Scientist: The binder covers a surface of loops and helices on a nucleoside phosphorylase domain-containing protein.

The target is MSTRNIHTLIHTALVAEAKPIIGHFKLRCTAKQPFNLYENEHIALIVSGMGSQNSKEALLYALSLYEPHVAINIGIAGCVDRSIAKGTLFCTTQEGLGMPFASCSSHPKALEDALHVKTTLVDMEADIFIQTLPNPIKTYVFKVVSDHLEDTIPSKTDVGNWVTKSIKLWEKYVRYEP

The starting design, a 67-residue minibinder, is MDLFLKLYYSDKPIEKQDIEEALAEYAKENGIDIDDESFKELVDEIYEVVREARYNDDFDIIKRYLQ

Backbone model:
């Protein structure tokens, strides 16, 4: 039971999302196959790669290693409301936390327009994150706005900076308190 | 290939127009004739390959696709 003290599982799809989190929590690489894993005494982070299938496989793999009490998905999302600035942080799973709430739907491809979207945010993995993790694990999904469904791939530096700035708002949910 | 490499390492947002320009130059450099419909389809495919490569921090994803 080498991972018995892991309380919190953090899931990111992208390396650029993971890097600031790894630095902030001082996580150390513990595996590179089948997925990149990083740990400290109480936190494990898994990087899944883009898309719902990679996310599901990574989460099932993480559940074979850990029995977390809390799981957090953190990443970028497109936002249909153009008045909301890039870098704005939302929680998509519950209201009343230290940041605003927004609805989110997950899609198999990056969307380039808002015509068919009924939620404020869109991403590629939040729905499968919620579906894959069993009760009674407490789940949170945190998203930072990266685009407004433009035909643009954001830079790695921008993604890293947006996630870095978000950490002060969600880090208190990482953990130690249940 | 040089434009794709430069695009990937520029660390700037990437638009579809950037892919169009890179594909056009790649085709010219390699003597490849691409009709308009195929060009549009290739741009869309390459754009997603580039997104995947940037998101996984792995330029070889683009390199393997173009081979």

Colleague: Much of the contact follows the target's Asp151 to Thr157, with Leu14 and Met50 nearby and charged Lys19 and Glu112 also involved. Every structure and outcome here is a model's prediction, untested by experiment.

Scientist: With isoleucine in place of the binder's Arg51, how does binding compare with the start?

Colleague: It is predicted to be worse. Arg51, in the binder's third helix, lies against the target's Met50 and Ile153. Short, branched isoleucine may lack the reach, but the mutant has no reliable pose to check.

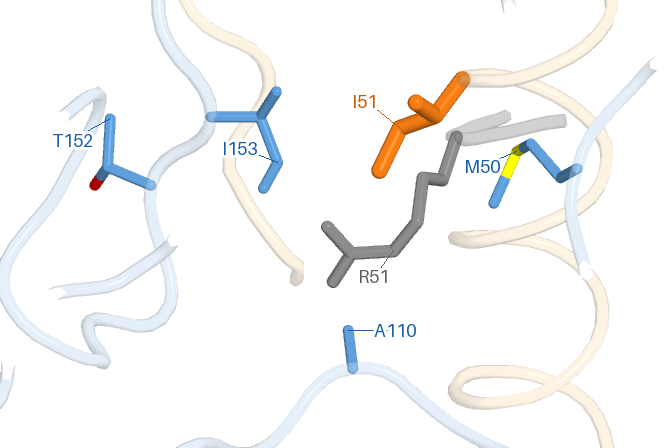
Isoleucine in place of Arg51 near the target's Met50 and Ile153, with the old side chain gray, the new orange and target residues blue. Throughout, dashed lines are the polar contacts of just the one model drawn; the text follows the consensus of the predictions, so the two can differ.

Scientist: How would asparagine in place of Tyr55 change the interaction?

Colleague: It is expected to weaken it greatly. Tyr55, a helical turn along, rests on the target's Leu14 and Ile153. The mutant's placement is uncertain, but small, polar asparagine probably covers those greasy residues poorly.

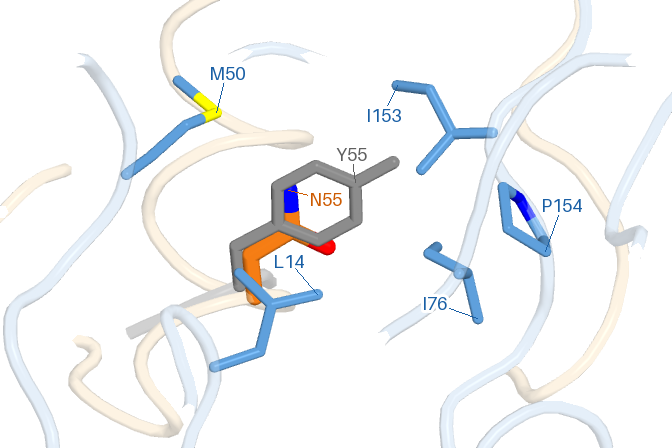
Asparagine in place of Tyr55, overlaid on the earlier pose, near the target's Leu14 and Ile153.

Scientist: Would lysine in place of Glu15, with histidine in place of Arg54, bind weaker or stronger?

Colleague: Stronger, by prediction, so this becomes the running best. Binder loop position 15 only grazes the target either way. His54 keeps arginine's contact with the target's Lys156 but loses its hydrogen bonds to the target's backbone. Less positive charge beside Lys156 might help, though neither swap can be credited alone.

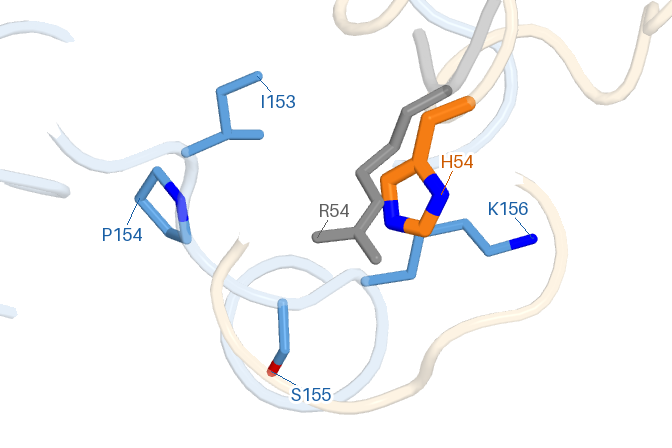
Histidine in place of Arg54 beside the target's Ile153, Pro154 and Lys156.

Scientist: Does leucine in place of Asn56 tend to improve or spoil binding?

Colleague: It tends to spoil it in the model. Asn56, late in the third helix, nestles against the target's Val15 and hydrogen-bonds to its backbone. Leucine's side chain cannot make that bond and hardly reaches Val15, which likely explains the loss.

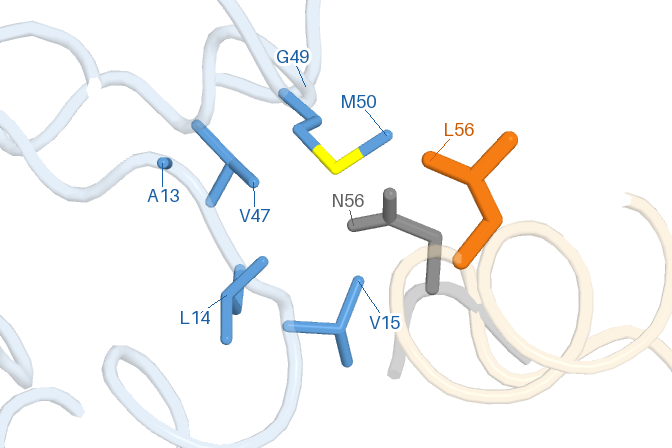
Leucine in place of Asn56 near the target's Val15 and Gly49.

Scientist: Would a mutant with phenylalanine in place of Lys12 and serine in place of Asn56 beat the running best?

Colleague: Probably not; it is predicted to fall far short, with no dependable pose. The binder's loop residue Lys12 only brushes the target's Ser155, and serine may be too short to replace Asn56's bond. Either swap could be responsible.

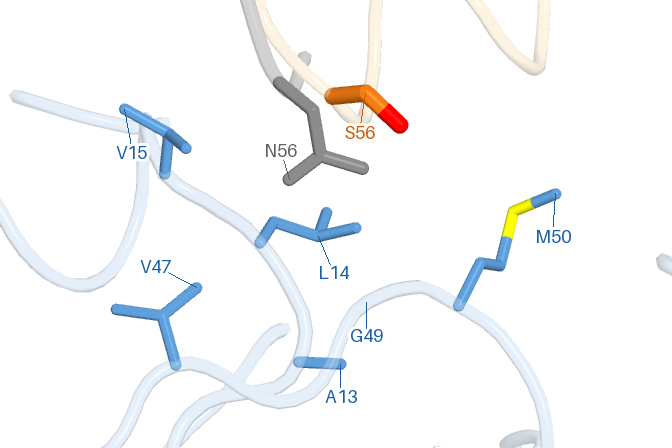
Serine in place of Asn56 near the target's Val15 and Gly49.

Scientist: True or false: glutamine in place of Ile14, with leucine in place of Asn56, binds less tightly than the running best.

Colleague: True, far less tightly in the prediction, and its position is unresolved. The binder's Ile14 sits against the target's Ile153, their backbones hydrogen-bonded. Leu56 alone costs less, suggesting that polar glutamine disrupts this hydrophobic pairing.

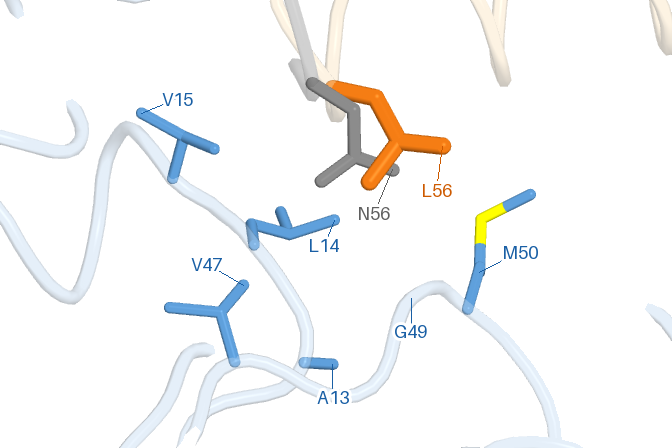
Leucine in place of Asn56 beside the target's Leu14 and Val15.

Scientist: How does leucine in place of Ile14, with tryptophan in place of Lys16, compare?

Colleague: Its predicted binding is much worse, with no trustworthy pose. Lys16, in the binder's second helix, forms a salt bridge with the target's Glu112, which tryptophan cannot do. Leucine may also fit the target's Ile153 differently, so the blame is unassigned.

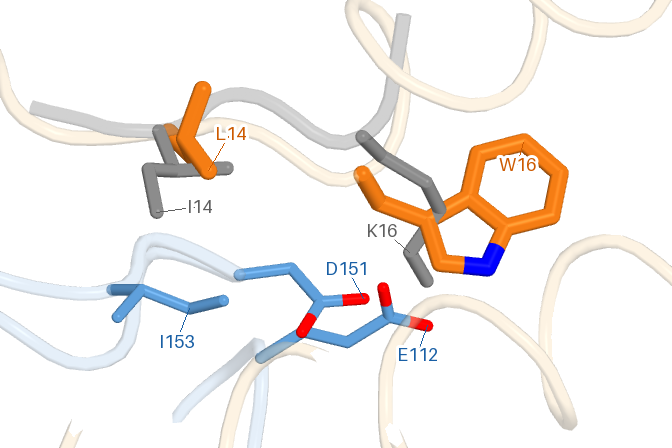
Leucine in place of Ile14 and tryptophan in place of Lys16, near the target's Glu112, Asp151 and Ile153.

Scientist: What would arginine in place of both Tyr47 and Asn56 do to the interaction?

Colleague: The model has it weakening sharply. Tyr47, in the third helix, lies on the target's Thr152 and Ile153 and bonds to their backbone. Arg47 trades this for salt bridges with the target's Glu112 and Asp151, while Arg56 loses the bond to Val15. The new charge pairs apparently cannot offset the combined losses.

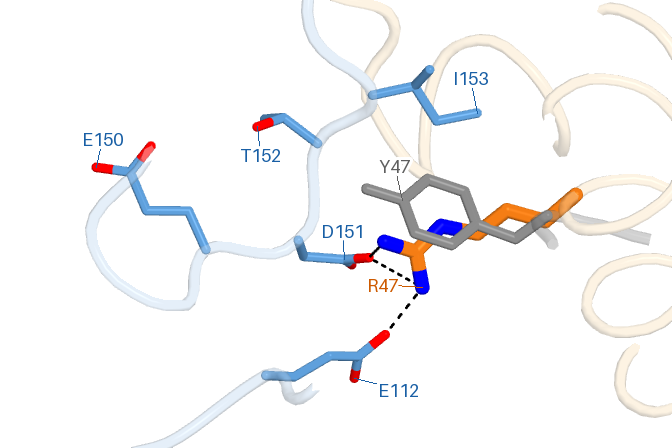
Arginine in place of Tyr47 near the target's Glu112, Asp151 and Ile153.

Scientist: Is binding weaker or stronger with glutamine in place of Glu48?

Colleague: Probably neither; the predictions are roughly equal, so the running best stays. This third-helix swap removes a negative charge near the target's Glu112, touches its Lys109 and bonds to its Ala110 backbone. But the binder's Asp44 now sits near Glu112, perhaps cancelling the benefit.

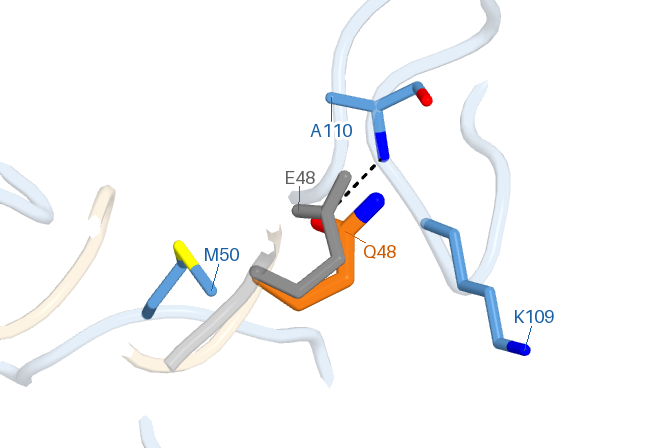
Glutamine in place of Glu48 near the target's Lys109 and Ala110.

Scientist: Does methionine in place of Tyr47 help or hurt?

Colleague: It is predicted to help, and it is carried forward. Methionine gives up tyrosine's hydrogen bonds but lies along the target's Asp151, Thr152 and Ile153, while the binder's Tyr55 gains contact with the target's Ile76. A flexible, nonpolar fit seems to matter more here than those bonds.

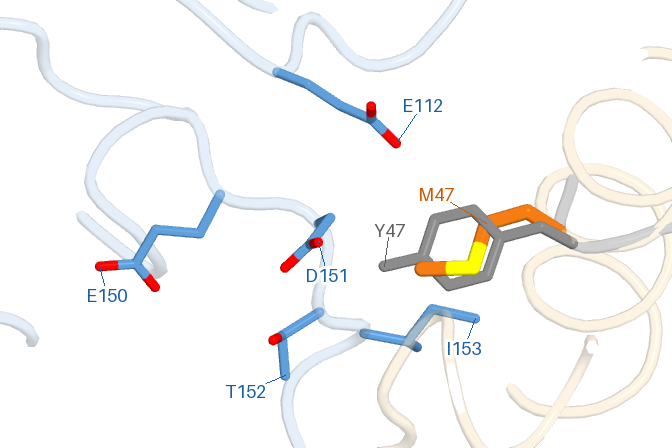
Methionine in place of Tyr47 beside the target's Asp151, Thr152 and Ile153.

Scientist: Would tyrosine in place of His54 beat the running best?

Colleague: Most likely yes, by the model, making it the new running best. Histidine leans only on the target's Lys156. Tyrosine spreads across Ile153, Ser155 and Lys156 and adds hydrogen bonding with Lys156, so its larger, hydroxyl-tipped ring plausibly suits this loop better.

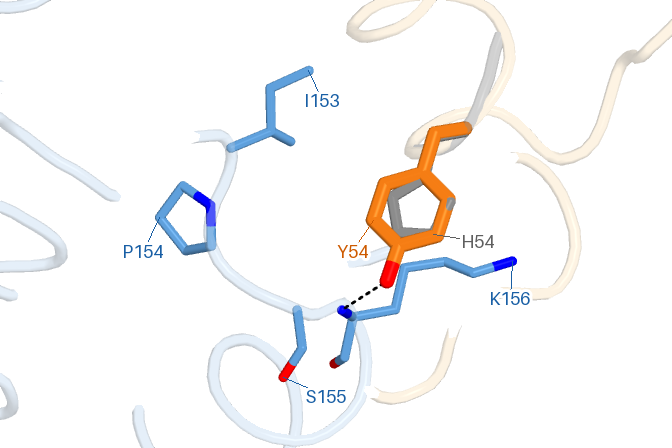
Tyrosine in place of His54 against the target's Ile153, Ser155 and Lys156.

Scientist: True or false: leucine in place of Tyr54, with glutamate in place of Asn56, loosens binding.

Colleague: True, as predicted. Leu54 retains only contact with the target's Lys156, without the hydrogen bonding, and Glu56 has no lasting contact with the target. Both losses may contribute.

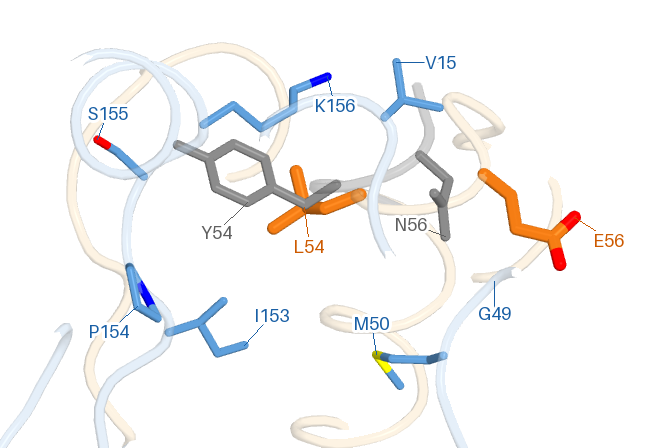
Leucine in place of Tyr54 and glutamate in place of Asn56, near the target's Val15 and Lys156.

Scientist: How does the mutant with alanine in place of Pro13 and arginine in place of Tyr54 compare?

Colleague: It is expected to bind far worse. Arg54 bonds to the target's backbone at Ile153 and Pro154 but covers less than tyrosine. Binder position 13 skims the target either way, though losing proline could loosen its loop. The effects cannot be separated.

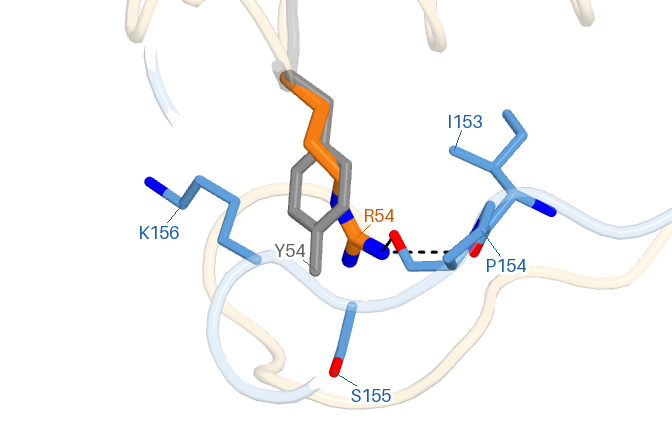
Arginine in place of Tyr54 near the target's Ile153, Pro154 and Lys156.

Scientist: How would phenylalanine in place of Tyr54, with aspartate in place of Asn56, alter the interaction?

Colleague: It would weaken it greatly, the model says. Phe54 still meets the target's Ile153 and Lys156, but without hydrogen bonding. Asp56 lacks asparagine's donor group and loses the bond to Val15. The binder's Lys16 salt bridge also goes, so the damage looks distributed.

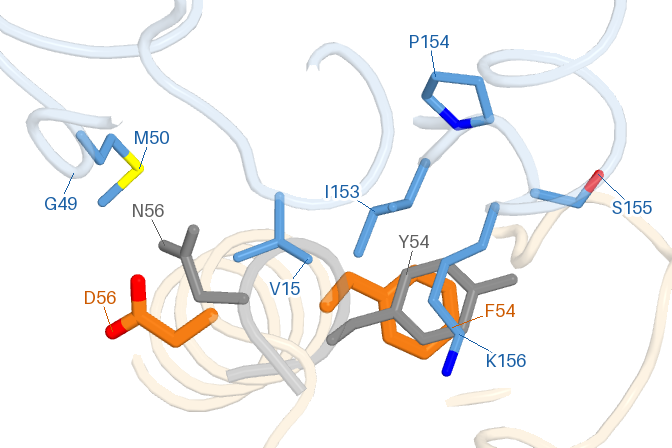
Phenylalanine in place of Tyr54 and aspartate in place of Asn56, near the target's Val15, Ile153 and Lys156.

Scientist: Would phenylalanine in place of Tyr55, with serine in place of Asn56, bind weaker or stronger?

Colleague: Weaker, on the prediction. Phe55 keeps most of tyrosine's packing but loses contact with the target's Ile76 and hydrogen bonds to the Pro154 and Ala16 backbone. Ser56 scarcely reaches the target's Val15. Lost polar anchoring at either position could account for it.

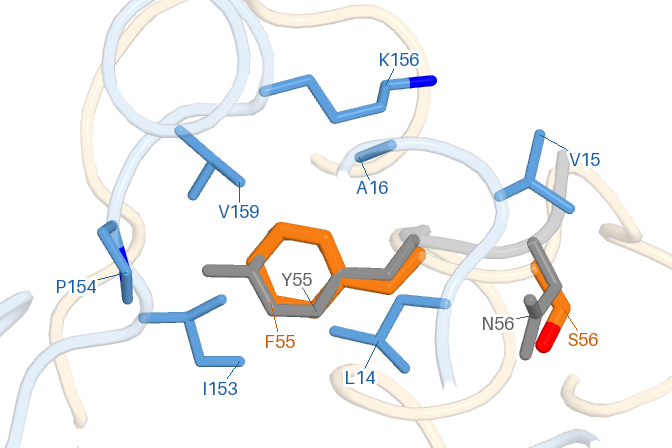
Phenylalanine in place of Tyr55 and serine in place of Asn56, near the target's Val15, Ala16 and Pro154.

Scientist: Does serine in place of Lys15, with tryptophan in place of Tyr55, improve or spoil binding?

Colleague: It is modelled to spoil it. Binder position 15 stays peripheral. Trp55 still touches the target's Leu14, Ile153 and Val159 but loses tyrosine's hydrogen bonds, while the binder's Asn56 and Asp57 let go of the target's Val15 and Lys19. The bulkier ring may displace its neighbors, though it is not tested alone.

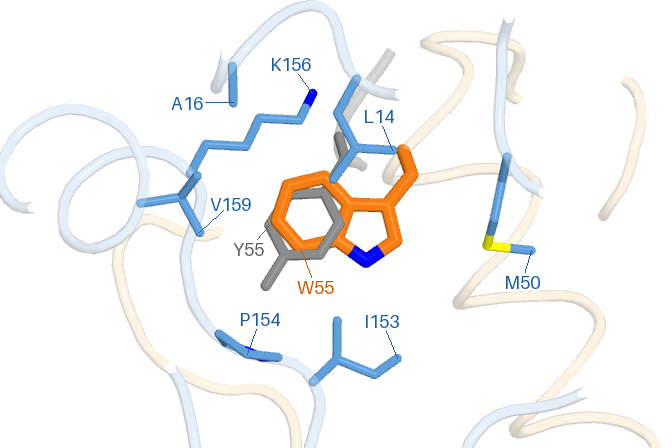
Tryptophan in place of Tyr55 among the target's Leu14, Ile153 and Val159.

Scientist: Would isoleucine in place of Tyr54, with methionine in place of Asn56, outdo the running best?

Colleague: Probably not; it is expected to fall short. Ile54 touches only the target's Lys156. Met56 settles against the target's Leu14, Val15 and Gly49, but that packing seems not to repay the hydrogen bonds lost at both positions.

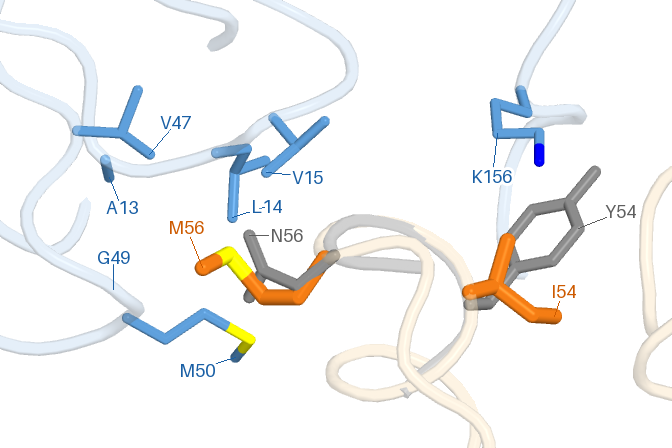
Isoleucine in place of Tyr54 and methionine in place of Asn56, near the target's Leu14, Val15 and Lys156.

Scientist: True or false: asparagine in place of Asp11, with glutamine in place of Pro13, binds less tightly.

Colleague: False; predicted binding is roughly equal, and the running best stands. Both old loop residues only graze the target, as does Asn11. Gln13 gains contact with the target's Thr152, while the binder's Met47 loses Asp151. This edge appears fairly tolerant.

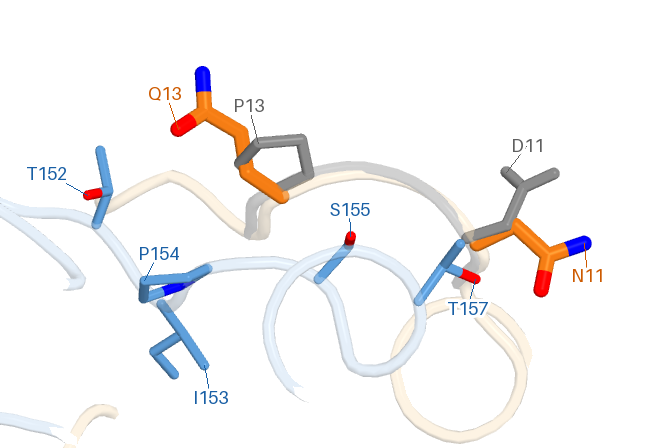
Glutamine in place of Pro13 and asparagine in place of Asp11, near the target's Thr152, Ser155 and Thr157.

Scientist: Which design comes out best overall?

Colleague: The one with lysine in place of Glu15, methionine in place of Tyr47 and tyrosine in place of Arg54. It is predicted to bind far better than the start, with a confidently modelled interface.

Its sequence is MDLFLKLYYSDKPIKKQDIEEALAEYAKENGIDIDDESFKELVDEIMEVVREAYYNDDFDIIKRYLQ

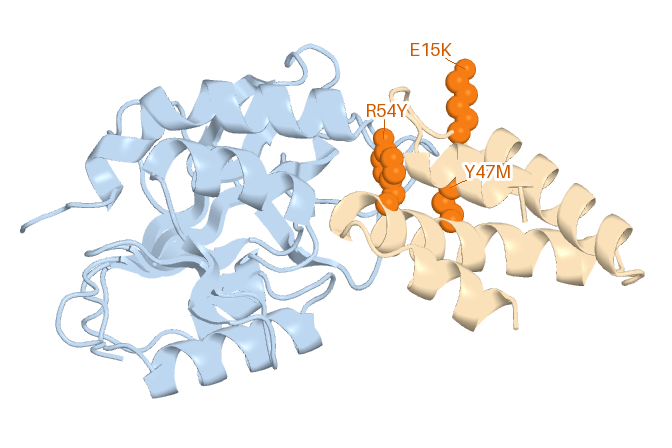
The final complex, with the target pale blue, the binder pale orange and side chains differing from the start as orange spheres.

Scientist: So what does this target want from a binder?

Colleague: The predictions favor surrounding the target's Ile153 with the binder's hydrophobic Ile14, flexible Met47, long Arg51 and aromatic Tyr54 and Tyr55. They also favor polar groups that meet the target's backbone: Tyr54 at Lys156, Tyr55 at Pro154 and Asn56 at Val15. The binder's Lys16 and Asp57 supply salt bridges, the former to Glu112 and the latter to Lys19 and Lys156, though neither is tested alone.

They argue against isoleucine at binder position 51, a small polar residue at 55 and probably a polar one at 14. Every mutant replacing Tyr54, Tyr55 or Asn56 fares worse, though most carry a second swap. Binder positions 11, 13 and 48 accept some polar replacements, without predicted gain.